User: The target is a structural protein from Fremauxvirus.
Target sequence: MAEDTTKILDEVKSGIGFSSTISENDVSFDGDLIPIIDGCLGELYQKGVGTPYPNRLMKNKRLTWDTFFGSDETHDRSDAILYVITKTKILFDPPLPATMNAMIEASREALWRAGVEFDIL
Starting nanobody, numbered sequentially: EVQLVESGGGLVQPGGSLRLSCAASGRTSSIVLMGWFRQAPGKGRELVASIAVISGSTYYPDSVEGRFTISRDNAKRMVYLQMNSLRAEDTAVYYCAAMDLSSDFDLKVYWGQGTQVTVSS

In silico complex, binder last:
């Protein structure tokens, strides 16, 4: 079976602005990022998206999106992933106030759309 | 819920230095950004420095860059503003601010009472 190379932690680091010179070798923020990301994954699960504990970064730092979402390839994951990235960015390295409200609304919209996407009923 | 107390203001000659301090107390666990604003008479509040609590990223507007430095101590309940090469136009009331962002994106800004900085020959 081919290795799943899409790790949640790596994609979130890239999405929140870690550059190739920082993100791939810089683990100094992992202790801060993992609880934030796991909170987002828990919120997704509360909306019917993804899988429950123990599929969390606290238990497996190398957790992939495929493992979090399970074997379900029938739903579009993009809004769920957007939620995790945007909320992590807001909490980790918040934008200036002029941008803050727009990013909060984009993150709220992404969570709502993810819940709708994964709710067959 | 969050109380902010500034100190360190005063009268100083042009070219002089001051260090402002801000002590944060109360429920500080969801503070994501701390900073300093200033307000000269008849003007709006102007951001002069900010520091992201987790990432440590700092921001300064052009008017103070190179002269002002924001920092946090290791206890993460004190924020400082080192102001060097002070000019008459730096005269203002300086406010400490903390941005509290809850997990459900309830944004609240807490302000201190302000400390006067006067730069006069």
All structures and effects here come from computational predictions, not measurements.

What happens with S55G and S57R in CDR2, plus F105V in CDR3?

Reply: Predicted affinity falls sharply, and the variant cannot be placed reliably on the target. In the parent sequence, both serines hydrogen-bond to the target's Asp93, while Phe105 lies against its Lys87, Ile90, Ile104, Ser107 and Arg108. Glycine removes a hydroxyl and valine offers less surface, but their effects cannot be separated.

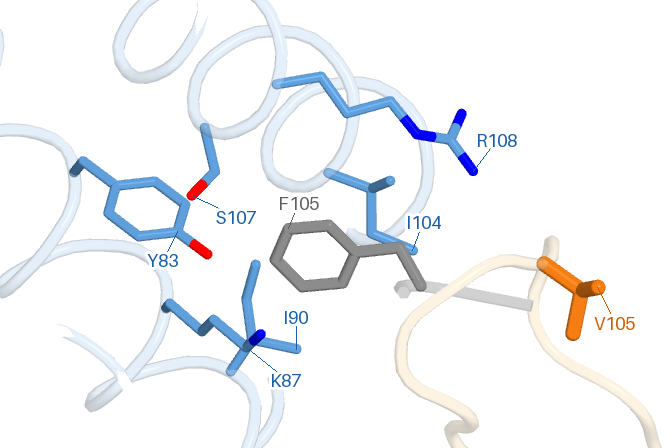
F105V laid onto the earlier pose near Ile90, Ile104 and Arg108, with old side chains gray, new ones orange and target residues blue. Here and below, any dashes link polar atoms that lie close in one sampled model; the text follows the consensus of the predictions, so the two can differ.

User: And S55G with S103E and D104I in CDR3?

Reply: Again predicted affinity falls steeply, with no dependable pose. In the parent sequence, Ser103 makes a backbone hydrogen bond to the target's Lys87, and Asp104 only grazes its Arg108. Both variants share S55G, which suggests that Ser55 matters, though neither isolates it.

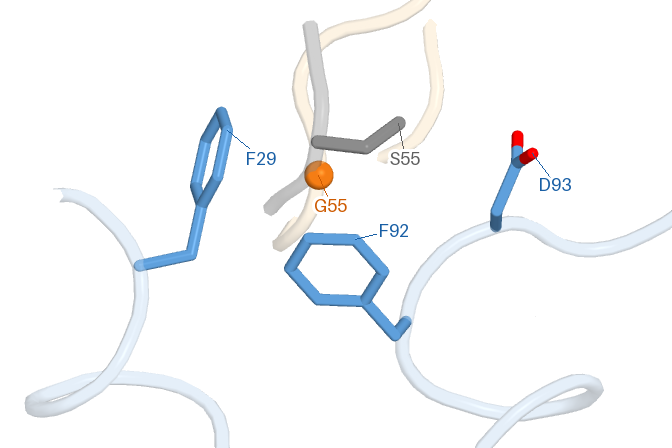
S55G beside the target's Phe29, Phe92 and Asp93.

User: What about I31V in CDR1?

Reply: Predicted affinity rises, and this becomes the parent sequence. Neither side chain touches the target consistently, so the contacts do not explain the gain.

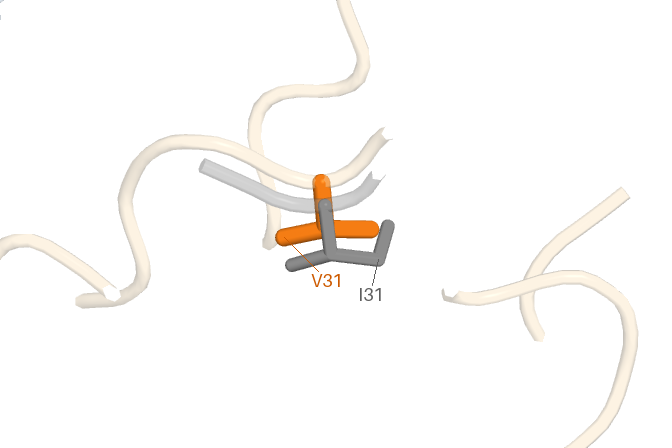
I31V, with no target residue close enough to draw.

User: What does M99F do in CDR3?

Reply: It brings a rise in predicted affinity and is kept. Met99 rests on the target's Pro97, whereas phenylalanine covers both Pro97 and Met100. The binder's Leu101 and Leu107 also gain contact with the target's Ile104. A rigid, flat ring probably fits this nonpolar patch better than a flexible chain.

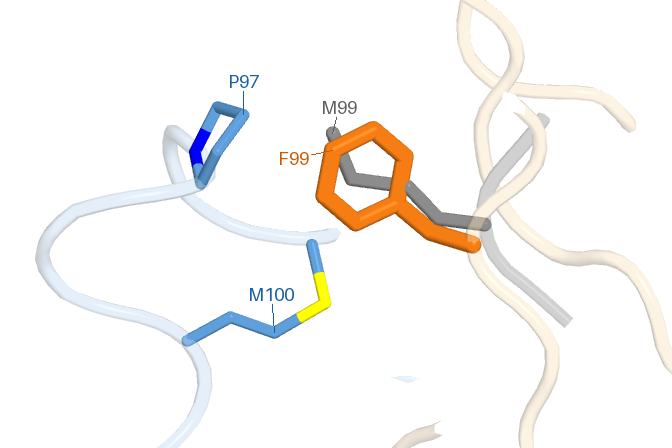
M99F with the target's Pro97 and Met100.

User: How about V32I in CDR1, together with I54L in CDR2 and F105W?

Reply: Predicted affinity holds about steady, so the parent sequence stays. Ile32 keeps valine's contacts with the target's Leu91 and Pro94, while Leu54 retains the target's Phe92 but loses its Asp32. Trp105 adds the target's Tyr83 but gives up a backbone hydrogen bond to Arg108, which also loses its salt bridge with the binder's Asp106. Gains and losses may cancel.

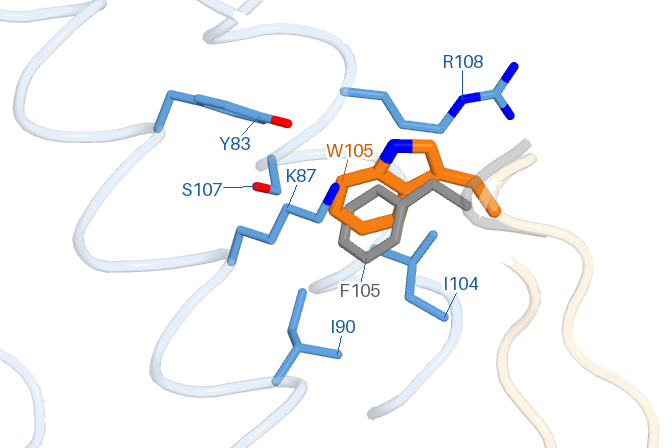
F105W among target residues including Tyr83, Ile104 and Arg108.

User: And V32I alone?

Reply: There is little change in predicted affinity, and it is not kept. The extra methylene finds no partner beyond the target's Leu91 and Pro94. The binder's Asp106 again loses its salt bridge, apparently at little cost.

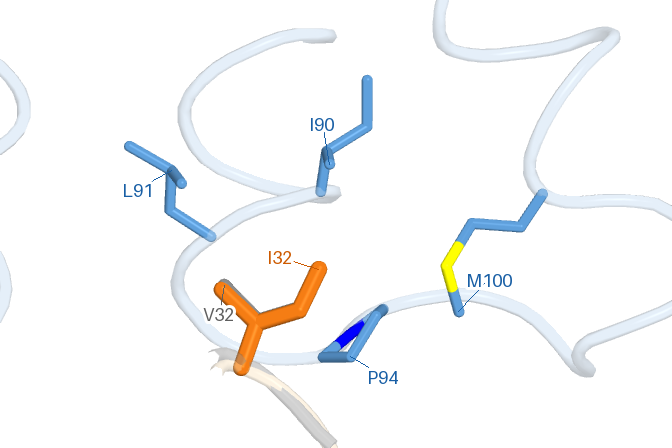
V32I near the target's Ile90, Leu91, Pro94 and Met100.

User: What about S57R by itself?

Reply: Predicted affinity is essentially unchanged, leaving the parent sequence in place. Arginine replaces serine's hydrogen bond to the target's Asp93 with a salt bridge, but also approaches its positively charged Lys89. Repulsion may offset the attraction.

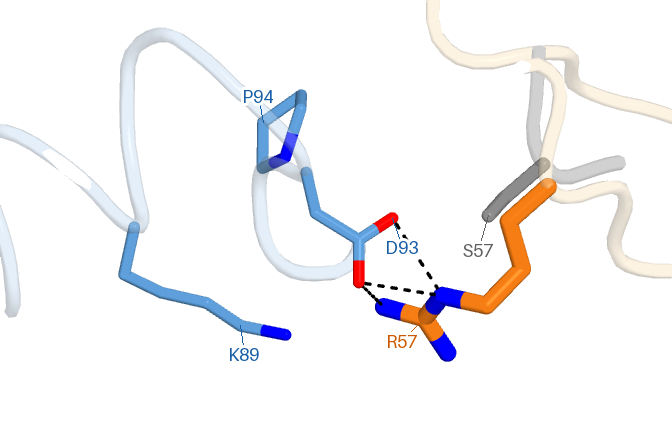
S57R beside the target's Lys89, Asp93 and Pro94.

User: What follows from F99L?

Reply: A large fall in predicted affinity rules it out. Leucine keeps the target's Met100 but misses Pro97. The binder's Leu33 loses both of those residues, and its framework Leu47 loses Pro97, although Ser103 regains its backbone bond to Lys87. Leucine seems to lack the reach to hold this nonpolar cluster together.

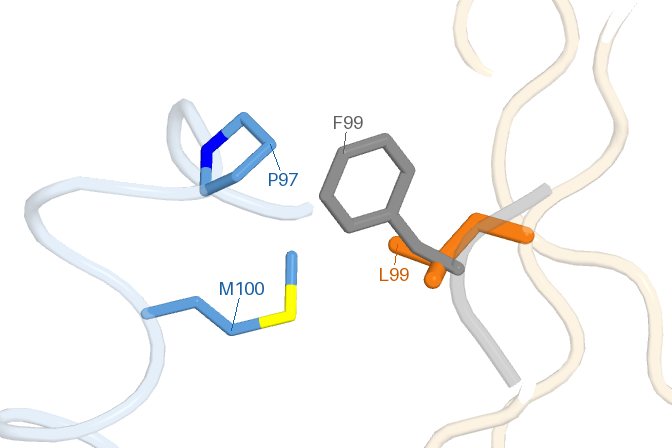
F99L with the target's Pro97 and Met100.

User: And V32T, I54P and F105Y together?

Reply: Predicted affinity falls a long way, so none is kept. Thr32 brings a hydroxyl to the target's nonpolar Leu91 and Pro94, and Pro54 loses the target's Asp32. Tyr105 hydrogen-bonds to the target's Tyr83 but loses Ile90, Ser107 and the backbone bond to Arg108. Elsewhere, the binder's Leu47 leaves Pro97, Phe99 leaves Met100 and Asp106 loses its salt bridge. No single substitution can be blamed.

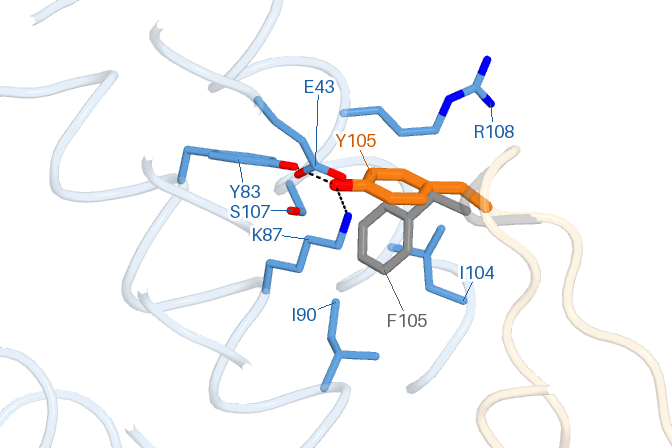
F105Y among target residues including Tyr83, Lys87 and Arg108.

User: What if V32I and F105W come with L101F in CDR3?

Reply: Predicted affinity rises, and all three enter the parent sequence. Leu101 touches only the target's Ile104, but phenylalanine also spans Lys87, Ile90 and Leu91. Trp105 trades Ile90, Ile104 and the backbone bond to Arg108 for Tyr83 and Leu111. Ile32 keeps valine's partners, and the binder's Asp106 loses its salt bridge. The two rings appear to share out a broad, largely nonpolar helical surface. Since V32I and F105W appeared in a neutral variant, L101F plausibly contributes, but it is not isolated.

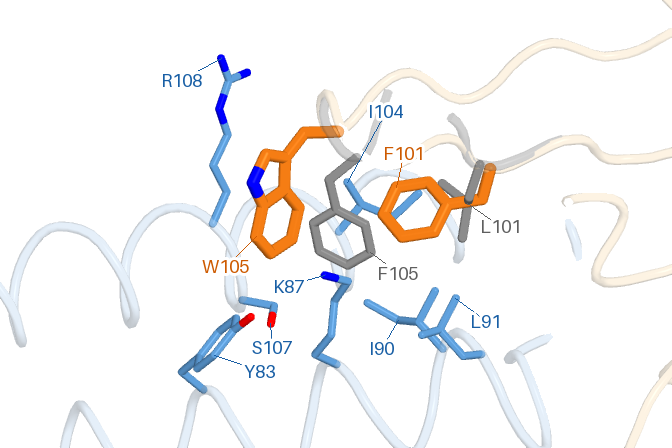
F105W and L101F near the target's Tyr83, Lys87, Ile90, Leu91 and Ile104.

User: How does F99T fare?

Reply: Predicted affinity falls heavily, and Phe99 stays. Like leucine, threonine touches the target's Met100 but not Pro97. The binder's Leu33 comes off Met100, and Leu47 off Pro97. Methionine and phenylalanine both reach Pro97, so length appears important here.

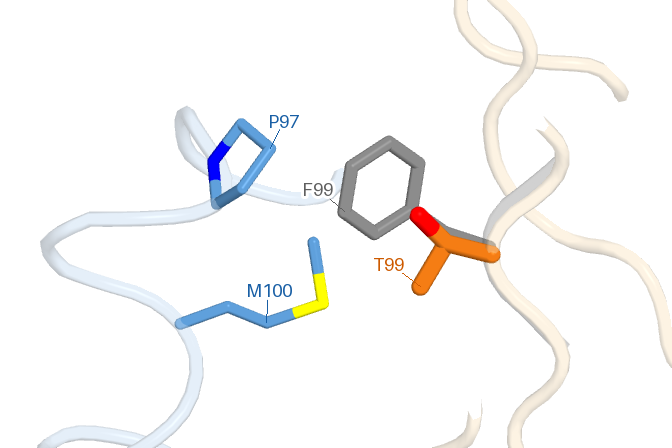
F99T with the target's Pro97 and Met100.

User: What about I54L on its own?

Reply: It leaves predicted affinity about level and is not adopted. Leucine releases the target's Asp32 but stays against Phe92, probably the more useful partner for a hydrophobic side chain.

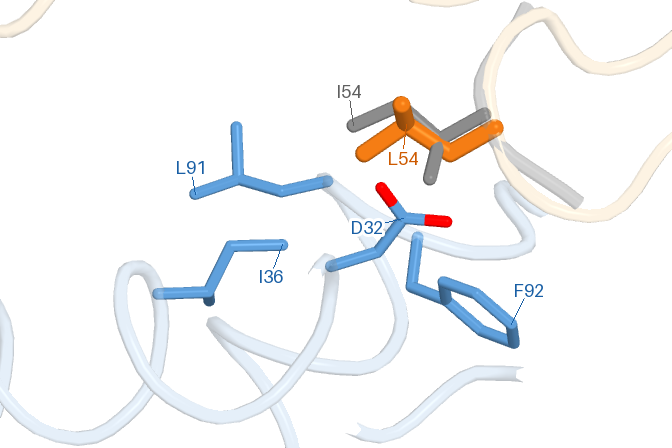
I54L near the target's Asp32, Ile36, Leu91 and Phe92.

User: And F101K?

Reply: Predicted affinity falls, so Phe101 remains. Lysine keeps the target's Leu91 and Ile104 but loses Lys87 and Ile90. The binder's Trp105 also loses Lys87 and Ser107, while its Asp104 nears the target's like-charged Glu43. A slender, charged chain probably suits this greasy patch less well than a ring.

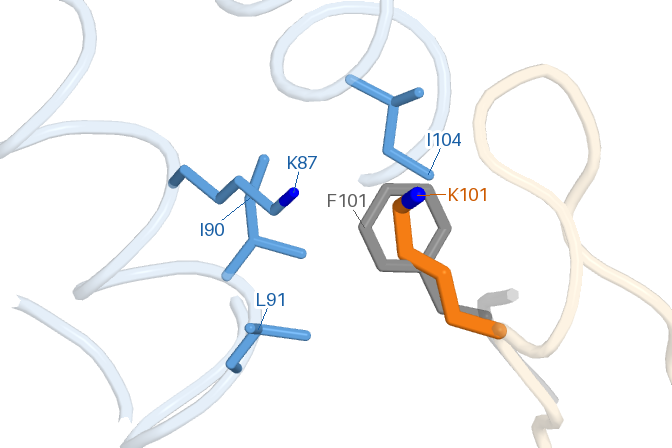
F101K with the target's Lys87, Ile90, Leu91 and Ile104.

User: What do F99L, F101L and W105F do together?

Reply: The fall in predicted affinity is steep, and the variant is dropped. No reliable pose emerges, so the new contacts are unknown. All three shrink side chains that cover the target's helices, though F99L alone already causes a large predicted loss.

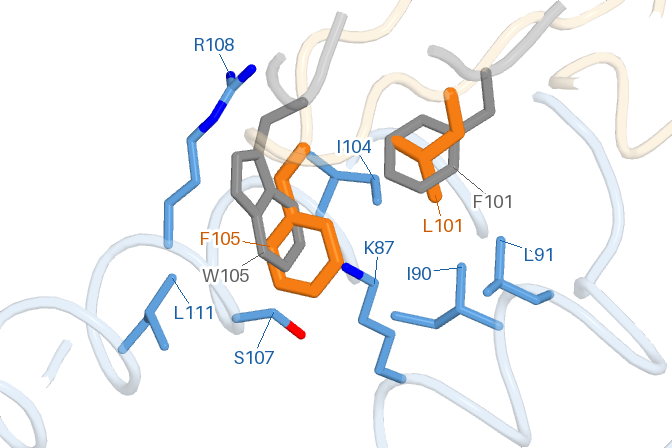
W105F and F101L near target residues including Ile90, Ile104 and Leu111.

User: What about I32F?

Reply: Predicted affinity falls markedly, and Ile32 stays. The ring adds the target's Met100 to Leu91 and Pro94, but the binder's Leu33 and Phe99 both lose Met100, and Leu33 loses Pro97 too. Trp105 gains the target's Leu91, and both Trp105 and Asp106 bond to its Arg108, without compensating. The bulky ring probably displaces its neighbors.

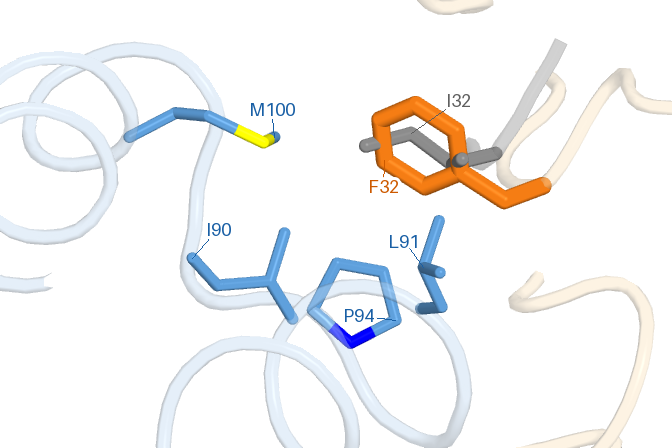
I32F near the target's Ile90, Leu91, Pro94 and Met100.

User: And L33S in CDR1, with F101L and W105F?

Reply: Here predicted affinity falls, and the parent sequence stands. Leu33 sits against the target's Pro94, Pro97 and Met100, whereas serine only brushes Pro94 and Met100. Leu101 retains just Ile104. Phe105 recovers Ile104 and the backbone bond to Arg108 but loses Tyr83 and Leu111. Reduced nonpolar coverage is a likely cause, though each substitution's share is unknown.

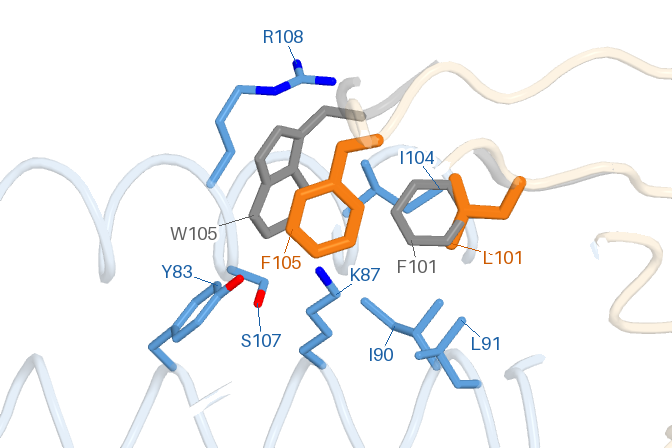
W105F and F101L near the target's Tyr83, Lys87, Ile90, Leu91 and Ile104.

User: Which design is best overall?

Reply: The one carrying I31V, V32I, M99F, L101F and F105W. Its predicted affinity is far above the starting nanobody's, and its interface is modelled with confidence.

Final sequence: EVQLVESGGGLVQPGGSLRLSCAASGRTSSVILMGWFRQAPGKGRELVASIAVISGSTYYPDSVEGRFTISRDNAKRMVYLQMNSLRAEDTAVYYCAAFDFSSDWDLKVYWGQGTQVTVSS

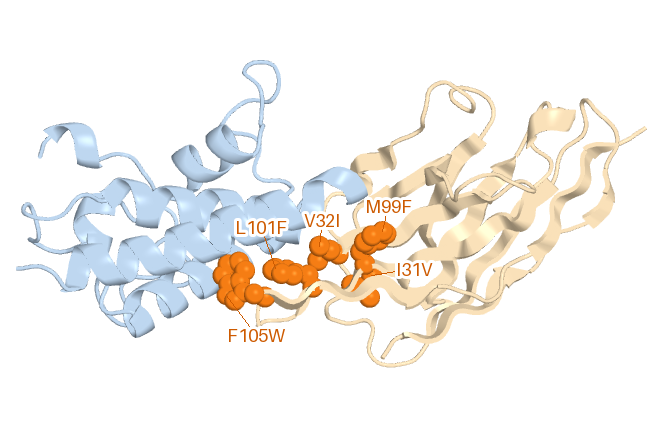
The final complex, with the target pale blue, the binder pale orange and side chains that differ from the start as orange spheres.

User: What does this target want from a binder?

Reply: The predictions favor broad nonpolar coverage, led by CDR3 rings: Phe99 on the target's Pro97 and Met100, Phe101 across Lys87, Ile90, Leu91 and Ile104, and Trp105 reaching Tyr83 and Leu111, although tryptophan's own advantage over phenylalanine is unproven. Around the target's Pro94, they favor valine or isoleucine at binder position 32 and retaining Leu33. In CDR2, isoleucine or leucine at 54 suits the target's Phe92, while Ser55 and Ser57 supply hydrogen bonds to Asp93.

They disfavor leucine or threonine at 99, lysine at 101 and phenylalanine at 32, and suggest caution about glycine at 55, which appears only in combinations.